The target was a bacterial ribosomal-protein-alanine N-acetyltransferase. Its site combined a helical stretch, several strands and neighbouring loops, and the binder was an antibody Fv.

Target sequence: MDKKSFATIRKFKTEDINKILEIEEQAFPKTAYSKQTFLNYGTSLPDTFIVMETGDDIVGYIIFDRGGHIHSTAVKRTYRMKGFGRILFMHAVKCVGEKLWLEVRSKNSGAIAFYKKLGMKITGKIPNYYGKDDALIMEISHKYYH

Starting design: VH: QVQLQESGPGLVKPSETLSLTCTVSGFSVSKAQFHWVRQAPGKGLEWLGVIYKNGDTVYNTPFTSRLTISVDTSKNQFSLKLSSVTAADTAVYYCARQEYRVIDHWGQGTLVTVSS VL: EIVLTQSPDFQSVTPKEKVTITCRASQSVERFLHWYQQKPDQSPKLLIKHISILDSGIPSRFSGSGSGTDFTLTINSLEAEDAATYYCQQGFGYRSTFGQGTKLEIK

Folding the sequences together gives this model.
């Protein structure tokens, strides 16, 4: 009954792609990013495509930019509700040095609840951003930086 | 009511450093990303670089050895320095603000001529 | 570098006509494709953000569409004041780029 290895944070590597796709399809079965989309992020945002790993397994990922925009994030189902999502978010907060923000479908109540647990608040709305659905803008509150 | 205004010398000699300042009003320079973009006479827009809220910079590849973008929060300004200029650097220089991943406000632009 | 290629480079058009300008990216830029209008001796002005969202105050005759690598700016009924140069711009990567521009003139 050995404990798993310590989790570590590092930049995305192309070798991670299949494990990232597995996580993505678990988290976003209807709107999963394609393989090419992740590869494009790997080349375009190499310093802010972050992977968390333990042993040979990928725990989760976060893609963000230096302006604080979170493009995507997910945690593998077997690692959810253990604080790993918060660790990925806090890493991004440290890199940016101020607030993070994201868009989320207004009808995705599960994702909204998850981001609220991480300390994010709804601060705006973009009508019809997703076609038939609005985007809510969520930002992490200033207090989570201190 | 956000306004950006470029300022600096309109004439710069070859091999010298082009230095411009963008004064920001109606908005804190520490709360957004800011860009420099230029346009040679009769030509298109050329992106030069960006400074992020946290002070990180990214420059267009041809300019990485010559370009410096910096911020002065006490004056609510950010600046451009382009070293070793040639006639090819003659252009109108624009400063611009980015919010939510879109450049949404532009300065009026200032012409800089590189000539002996 | 992500190259944006616009078409056409130049178009002379009659008022009230529908005008279409295309922008093709060398790789997917996702939703981070924007359109700017630049009138003679003026600064660029944001028209459309995130492919299809009109900026505040932009007339409804302007529209944007597309996805991934292929994008279109449409002016449904051209007005005289729409004579300008139009640029697409991508903000997907750390290094932004502009298309080469499309100049519209009124016949």
């Amino acid at each position: 009954m050995d404990k798993k290895s310590f989790a570590t944070i590092r930049k995305f590597k192309t070798e991670d792609i299949n494990k990232i796709l597995e996580i993505e399809e678990q988290a976003f079965p209807k709107t999963a990013y394609s393989k090419q989309t992740f590869l494009n992020y790997g080349t375009s945002l190499p310093d802010t495509f972050i992977v968390m790993e333990t042993g040979d397994d990928i725990v989760g990922y976060i893609i963000f930019d230096r302006g604080g925009h979170i493009h995507s994030t997910a945690v593998k189902r077997t690692y959810r509700m253990k604080g790993f999502g918060r660790i990925l978010f806090m890493h991004a907060v440290k890199c940016v040095g101020e607030k993070l923000w994201l868009e989320v479908r207004s009808k995705n109540s599960g994702a909204i609840a998850f981001y609220k647990k991480l300390g994010m608040k709804i601060t705006g709305k973009i009508p019809n951003y997703y076609g038939k659905d609005d985007a809510l803008i969520m930002e992490i509150s200033h207090k989570y930086y201190h | 009511q956000v306004q950006l205004q470029e300022s600096g010398p309109g004439l710069v000699k070859p091999s010298e450093t082009l230095s411009l300042t963008c004064t920001v009003s109606g908005f804190s320079v520490s709360k957004a990303q800011f860009h420099w973009v230029r346009q040679a006479p009769g030509k298109g827009l050329e992106w030069l670089g960006v400074i992020y809220k946290n002070g990180d910079t990214v420059y267009n590849t041809p300019f990485t050895s010559r370009l410096t973008i910096s911020v002065d929060t006490s004056k609510n300004q950010f600046s451009l320095k382009l070293s070793s200029v040639t006639a090819a650097d003659t252009a109108v220089y624009y400063c611009a603000r980015q919010e939510y991943r879109v450049i949404d406000h532009w300065g009026q632009g200032t012409l800089v001529t590189v000539s002996s | 570098e992500i190259v944006l290629t616009q078409s056409p480079d130049f178009q002379s058009v009659t008022p009230k006509e529908k005008v279409t300008i295309t922008c093709r990216a060398s790789q997917s830029v996702e939703r981070f494709l924007h359109w700017y209008q630049q009138k003679p001796d003026q600064s660029p002005k944001l028209l459309i953000k995130h492919i299809s969202i009109l900026d505040s105050g932009i007339p409804s005759r302007f529209s944007g569409s597309g996805s991934g690598t292929d994008f279109t700016l449409t002016i449904n009924s051209l007005e005289a004041e729409d004579a300008a140069t139009y640029y697409c711009q991508q903000g997907f990567g750390y290094r932004s780029t502009f298309g080469q521009g499309t100049k519209l003139e009124i016949k």

All structures and outcomes in this ranked series of variants were computed rather than measured. Binder residues carry H: or L: for the heavy or light chain, while target residues have no prefix. Numbering is sequential along each chain.

In the starting model, the heavy chain reached Asp65, Arg66, Gly67, Glu98 and Trp101. The light chain lay against the helix around Thr37 and Tyr41 and the loop bearing Tyr129. Both chains met His69 and His71. Each round was compared with the incumbent, the best design so far.

## Round 1: H:Q33T

Taken alone, the H:Q33T variant was predicted to bind about as tightly as the starting design, which remained the incumbent. Glutamine had rested against Gly67, which the shorter threonine only grazed, and H:Asp56 stopped packing against Arg66. Neither contact appeared decisive.

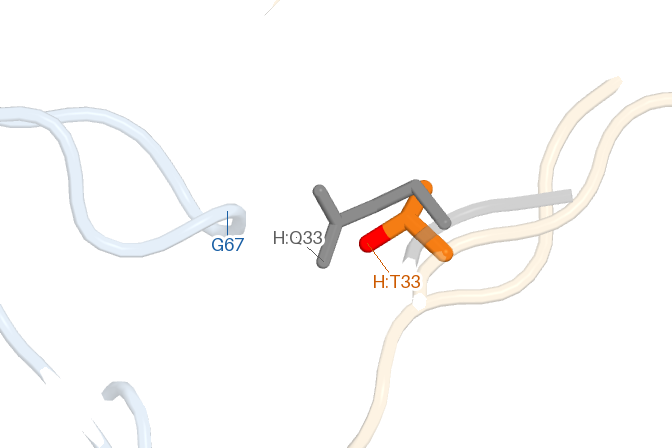
H:Q33T beside Gly67, with the old side chain in gray, the new one in orange and the target in blue. Here and below, any dashes link polar atoms that lie close in one sampled model; only those that persist from model to model count as bonds in the text.

## Round 2: H:K53S

With H:K53S, the binder's modelled hold on the target tightened, and the replacement was carried forward. Lysine had hydrogen-bonded to the Gly67 backbone and leaned on Glu98. Serine scarcely reached Glu98, and the salt bridge from H:Lys31 to that residue also disappeared. These losses did not explain the gain.

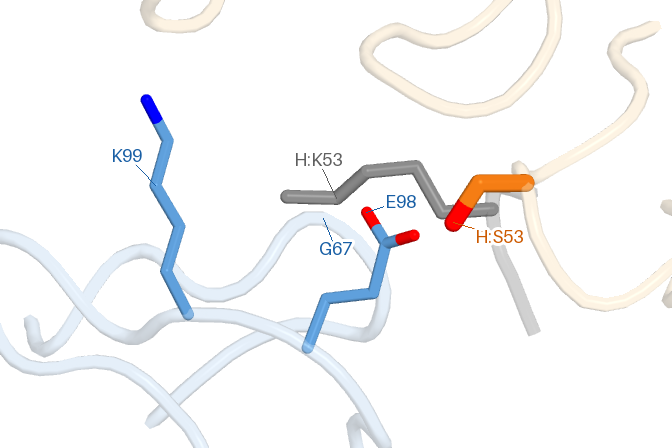
H:K53S with Gly67, Glu98 and Lys99.

## Round 3: L:E30Y

The binder was changed by L:E30Y, and predicted binding was impaired, so glutamate stayed. Tyrosine preserved the hydrogen bond to Thr37, packed against that residue and also bonded to Asn40. The extra contacts did not help, perhaps because the position preferred a charged, flexible side chain to a ring.

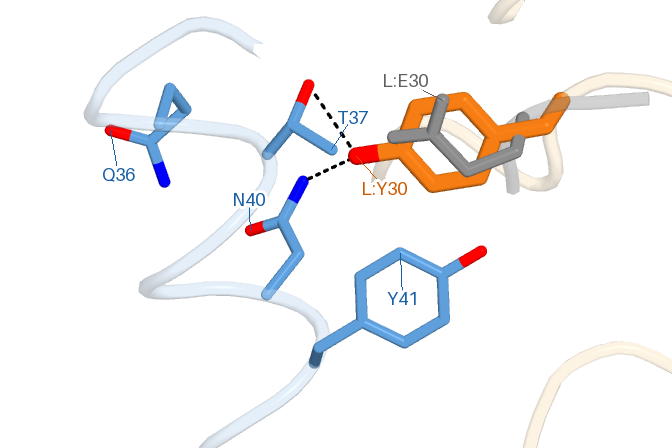
L:E30Y with Gln36, Thr37, Asn40 and Tyr41.

## Round 4: H:Y100R and L:F32V

Adding H:Y100R and L:F32V made computed binding far weaker, and neither was kept. H:Tyr100 had packed against Trp101 and Ile137 and hydrogen-bonded to Glu139, while L:Phe32 had covered His69 and His71. The variant could not be placed reliably on the target. Loss of aromatic packing was a plausible cause, but the replacements' effects could not be separated.

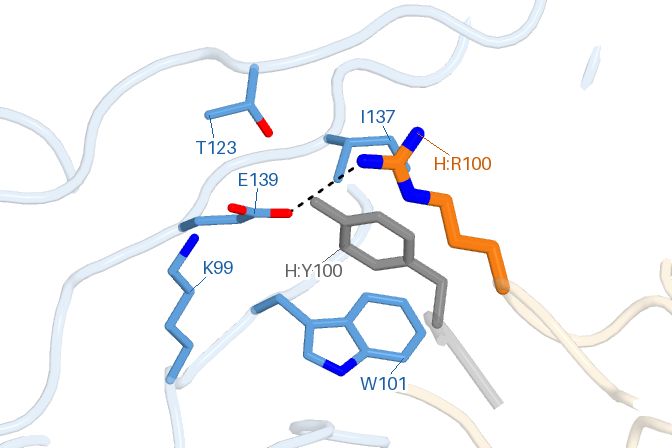
H:Y100R with Trp101, Ile137 and Glu139.

## Round 5: L:E30K and L:Y94H

The consequence of L:E30K with L:Y94H was a large predicted loss in binding, and both were dropped. Lysine reversed the charge and bonded to Tyr33 instead of Thr37. L:Tyr94 had lain against Leu45, Pro46 and Arg66 and bonded to Thr48 and the Asp47 backbone, whereas histidine merely brushed Ser44 and Arg66. L:Phe92 also left Asn40 and Ser44 and took over the His71 contact from L:Phe32, suggesting a wider rearrangement.

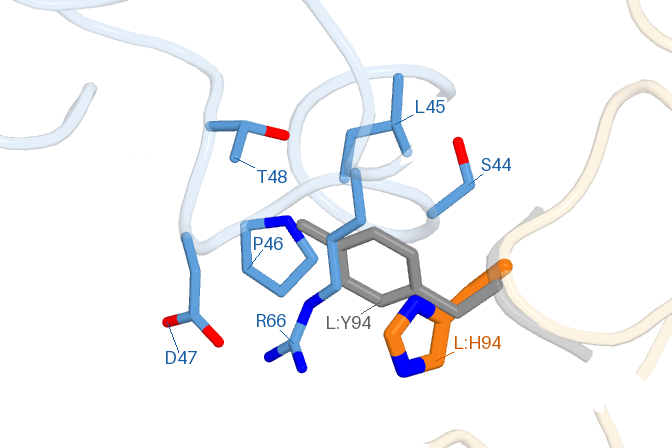
L:Y94H with Ser44 through Thr48 and Arg66.

## Round 6: L:E30D

For the binder carrying L:E30D, predicted association was disfavored relative to the incumbent, which stood. Aspartate kept the charge but lost the Thr37 hydrogen bond, only skimming Tyr33 and Tyr41. L:Gln27 gained contact with Asn40, while L:Ile53 came off Tyr129. Negative charge without glutamate's reach seemed insufficient.

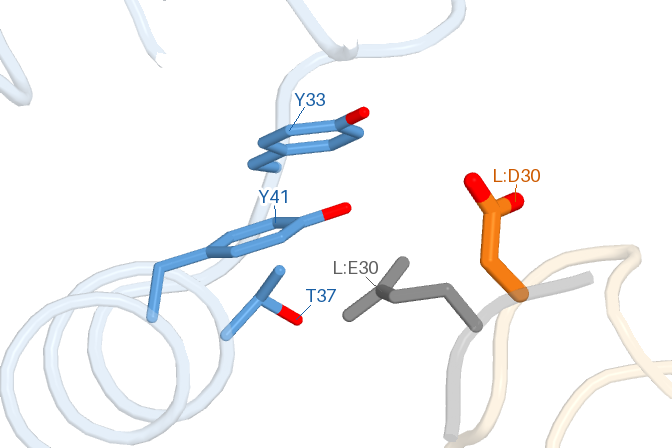
L:E30D with Tyr33, Thr37 and Tyr41.

## Round 7: L:Q27Y

On its own, the L:Q27Y variant was expected to bind less tightly than the incumbent and was set aside. Tyrosine retained glutamine's hydrogen bond to Ser44 and added packing against Asn40, so the contacts offered no clear reason for the decline.

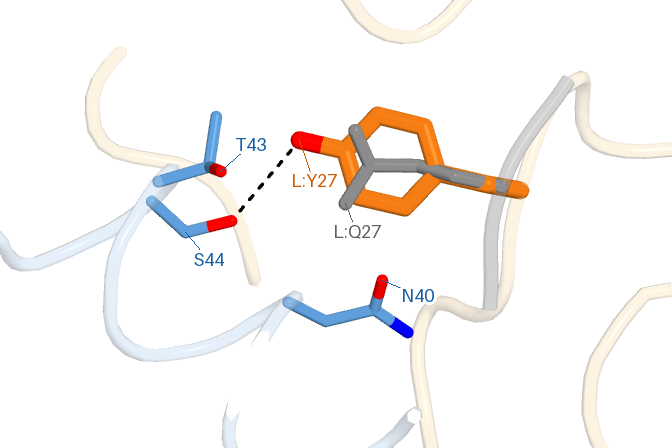
L:Q27Y with Asn40, Thr43 and Ser44.

## Round 8: L:R31E

With L:R31E, the predicted hold loosened sharply, and arginine was retained. It had lain along Tyr129 and hydrogen-bonded to its backbone, while the variant gave no dependable binding geometry. Glutamate, shorter and oppositely charged, probably could not stand in as a hydrogen-bond donor.

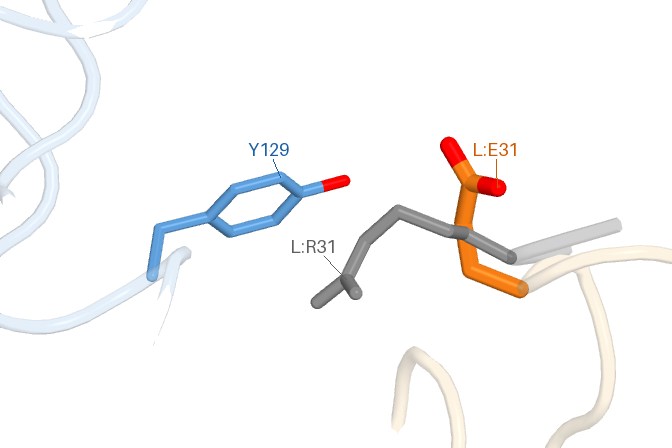
L:R31E with Tyr129.

## Round 9: H:S53K and L:D55N

The binder received H:S53K and L:D55N, and computed binding suffered, so neither was adopted. Where serine had hardly met Glu98, the restored lysine again packed there and bonded to the Gly67 backbone. Neither L:Asp55 nor L:Asn55 made lasting target contact. Round 2 pointed to lysine as the likelier cause, though an indirect effect of L:D55N remained possible.

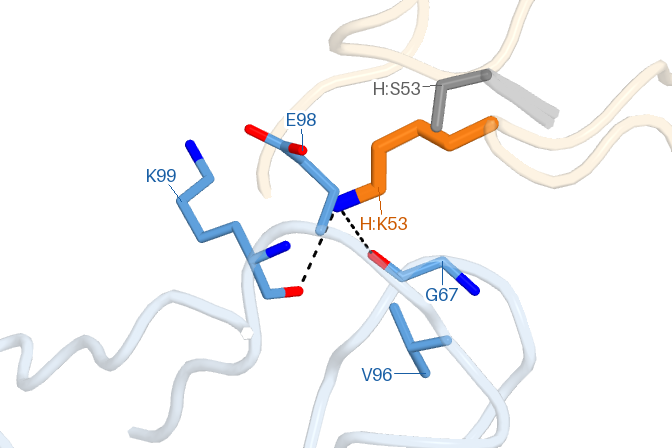
H:S53K with Gly67, Val96, Glu98 and Lys99.

## Round 10: H:V58T

Adding H:V58T made predicted binding tighter, and it joined H:K53S in the incumbent. Valine had made no persistent contact with the target, whereas threonine hydrogen-bonded to Arg66. The gain plausibly came from offering that arginine a hydroxyl while preserving valine's size and branching.

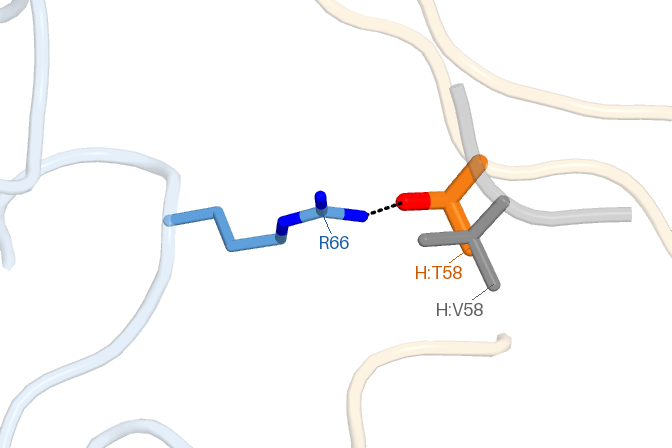
H:V58T with Arg66.

## Round 11: H:Y100W

The consequence of H:Y100W for modelled complex formation was a large loss, and tyrosine stayed. Its ring had fitted against Trp101 and Ile137, with a hydrogen bond to Glu139. The tryptophan variant had no trustworthy placement. Aromatic character alone seemed inadequate, with the extra bulk or the missing hydroxyl possibly responsible.

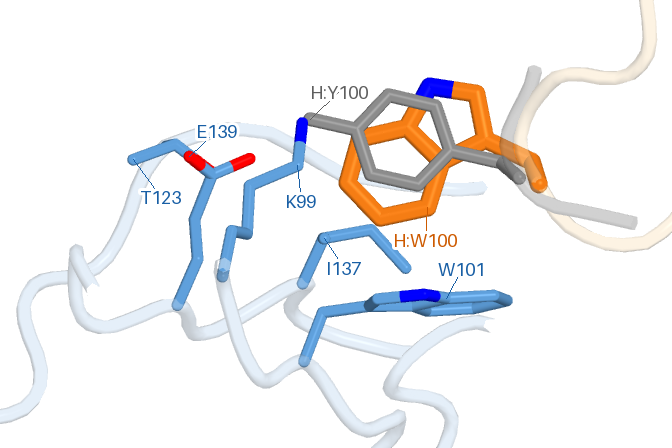
H:Y100W with Trp101, Ile137 and Glu139.

## Round 12: L:E30N

For the binder carrying L:E30N, computed association was strongly disfavored, leaving the incumbent in place. Asparagine bonded to Tyr41 rather than Thr37. Packing was also lost between L:Phe92 and Asn40 and between L:Tyr94 and Arg66. Giving up both length and charge may have unsettled the light chain along the helix.

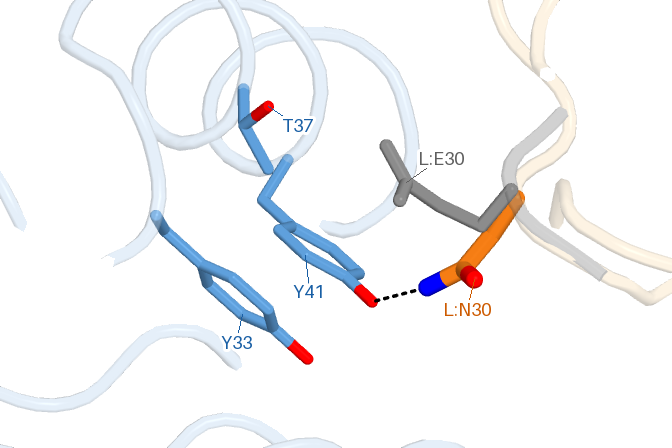
L:E30N with Tyr33, Thr37 and Tyr41.

## Round 13: L:R31V

Taken alone, the L:R31V variant was predicted to bind far less tightly and was discarded. Valine made only glancing contact with Tyr129, losing arginine's packing and backbone hydrogen bond. Together with round 8, this suggested a need for a long side chain able to donate hydrogen bonds.

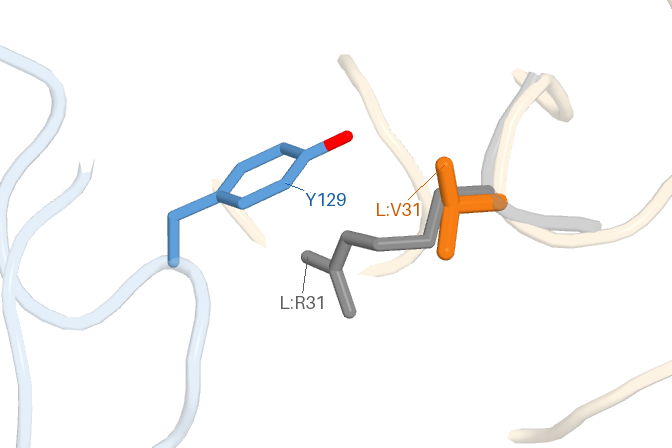
L:R31V with Tyr129.

## Round 14: H:R101L

With H:R101L, the modelled hold loosened greatly, and the incumbent was unchanged. Arginine had formed a salt bridge with Asp65, hydrogen-bonded to His69 and His71, and packed against those histidines and Trp101. No reliable complex emerged for leucine, whose hydrocarbon side chain may have been ill suited to this largely polar patch.

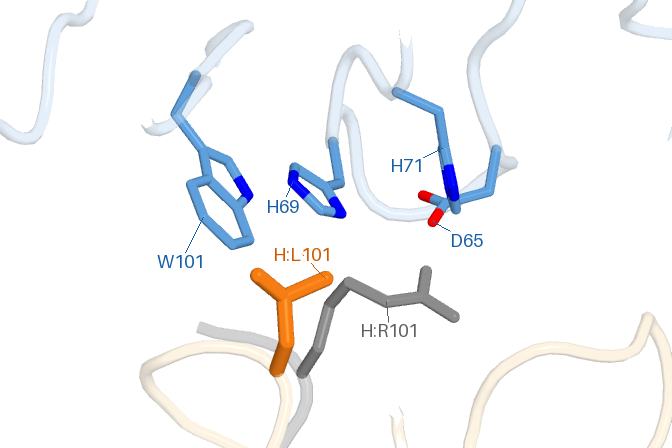
H:R101L laid onto the earlier design's pose, with Asp65, His69, His71 and Trp101.

## Round 15: H:S53K and L:R31K

The binder was changed by H:S53K and L:R31K, and a severe impairment of predicted binding followed. Neither was kept. In the current incumbent, H:Ser53 hydrogen-bonded to Glu98 and the Gly97 backbone, while H:Lys53 only packed against Glu98. L:Lys31 still rested on Tyr129 but lacked arginine's backbone bond. Both positions lost hydrogen bonding, and their shares of the damage were unresolved.

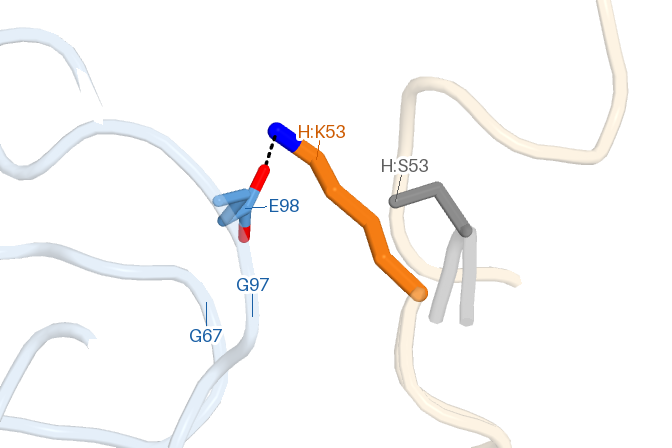
H:S53K with Gly67, Gly97 and Glu98.

## Round 16: H:S53V and L:F32L

Adding H:S53V and L:F32L made expected binding much weaker, so the incumbent stood. The variant's position on the target was uncertain. Valine lacked serine's hydroxyl for bonding at Gly97 and Glu98, and leucine lacked the flat ring that had met His69 and His71. Either loss could have contributed.

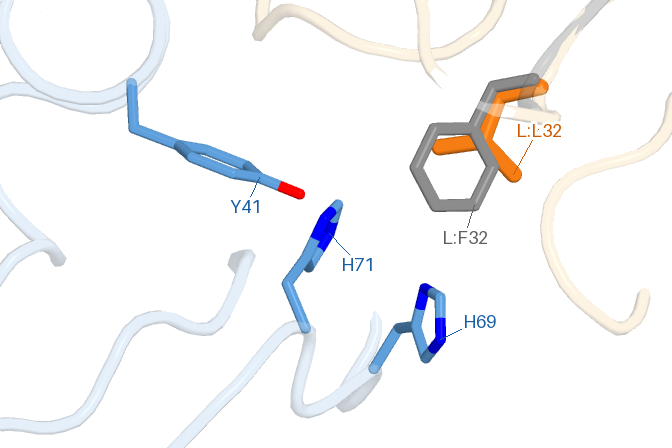
L:F32L with Tyr41, His69 and His71.

## Round 17: H:R101S and L:Y94N

The consequence of H:R101S with L:Y94N was a predicted gain in binding, and both entered the incumbent. H:Ser101 kept a hydrogen bond to His69 and packing against Trp101, but gave up Asp65 and His71. L:Asn94 only brushed Ser44 and Leu45, shedding tyrosine's close contacts with Leu45 through Thr48 and Arg66. The bond from H:Thr58 to Arg66 also vanished.

The contacts did not account for the improvement, and neither replacement could be credited alone. Compared with round 14, the result hinted that polarity at H:101 mattered more than the salt bridge.

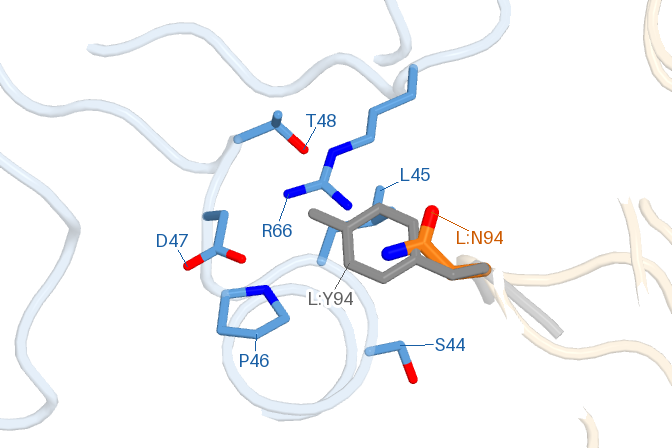
L:Y94N with Ser44 through Thr48 and Arg66.

## The best design and the target's preferences

The best design carried H:K53S, H:V58T, H:R101S and L:Y94N. It ranked far above the start in predicted binding, and its interface was modelled with confidence.

Final design: VH: QVQLQESGPGLVKPSETLSLTCTVSGFSVSKAQFHWVRQAPGKGLEWLGVIYSNGDTTYNTPFTSRLTISVDTSKNQFSLKLSSVTAADTAVYYCARQEYSVIDHWGQGTLVTVSS VL: EIVLTQSPDFQSVTPKEKVTITCRASQSVERFLHWYQQKPDQSPKLLIKHISILDSGIPSRFSGSGSGTDFTLTINSLEAEDAATYYCQQGFGNRSTFGQGTKLEIK

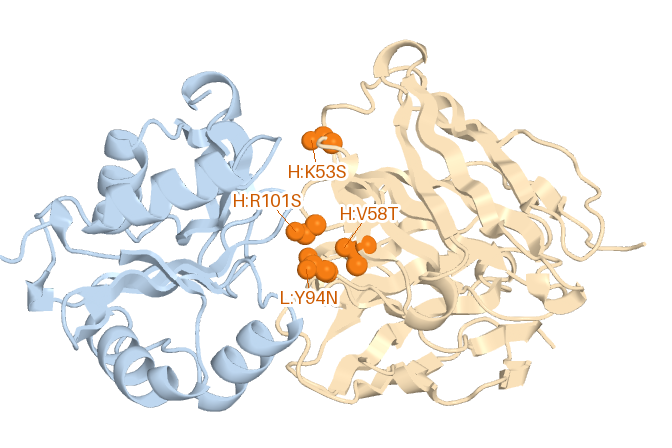
The whole final complex, with the target in pale blue, the binder in pale orange and side chains that differ from the start as orange spheres.

The predictions favored tyrosine at H:100, packed against Trp101 and Ile137 and hydrogen-bonded to Glu139 and Lys99. They also favored arginine at L:31, reaching Tyr129 and its backbone, and glutamate at L:30, bonded to Thr37. Phenylalanine at L:32 appeared to suit His69 and His71, although it was only replaced alongside other changes.

Small hydroxyl-bearing residues were preferred at H:53 and H:58, as was serine at H:101 when paired with L:Asn94. H:Gln33 met Gly67 and Glu98, though threonine had been tolerated there in the starting design. Further packing, never tested by replacement, came from H:Tyr52 on Arg66 and Gly67, L:Phe92 on the helix, and L:His50 and L:Ile53 around Tyr129.

The predictions argued against shortening, neutralizing or reversing the charge of L:Glu30, and against glutamate or valine at L:31. They also disfavored tryptophan at H:100, leucine at H:101, lysine at H:53 and tyrosine at L:27. Overall, they favored keeping the main aromatic and long polar side chains with small polar residues nearby, and additional contacts alone were a poor guide to predicted binding.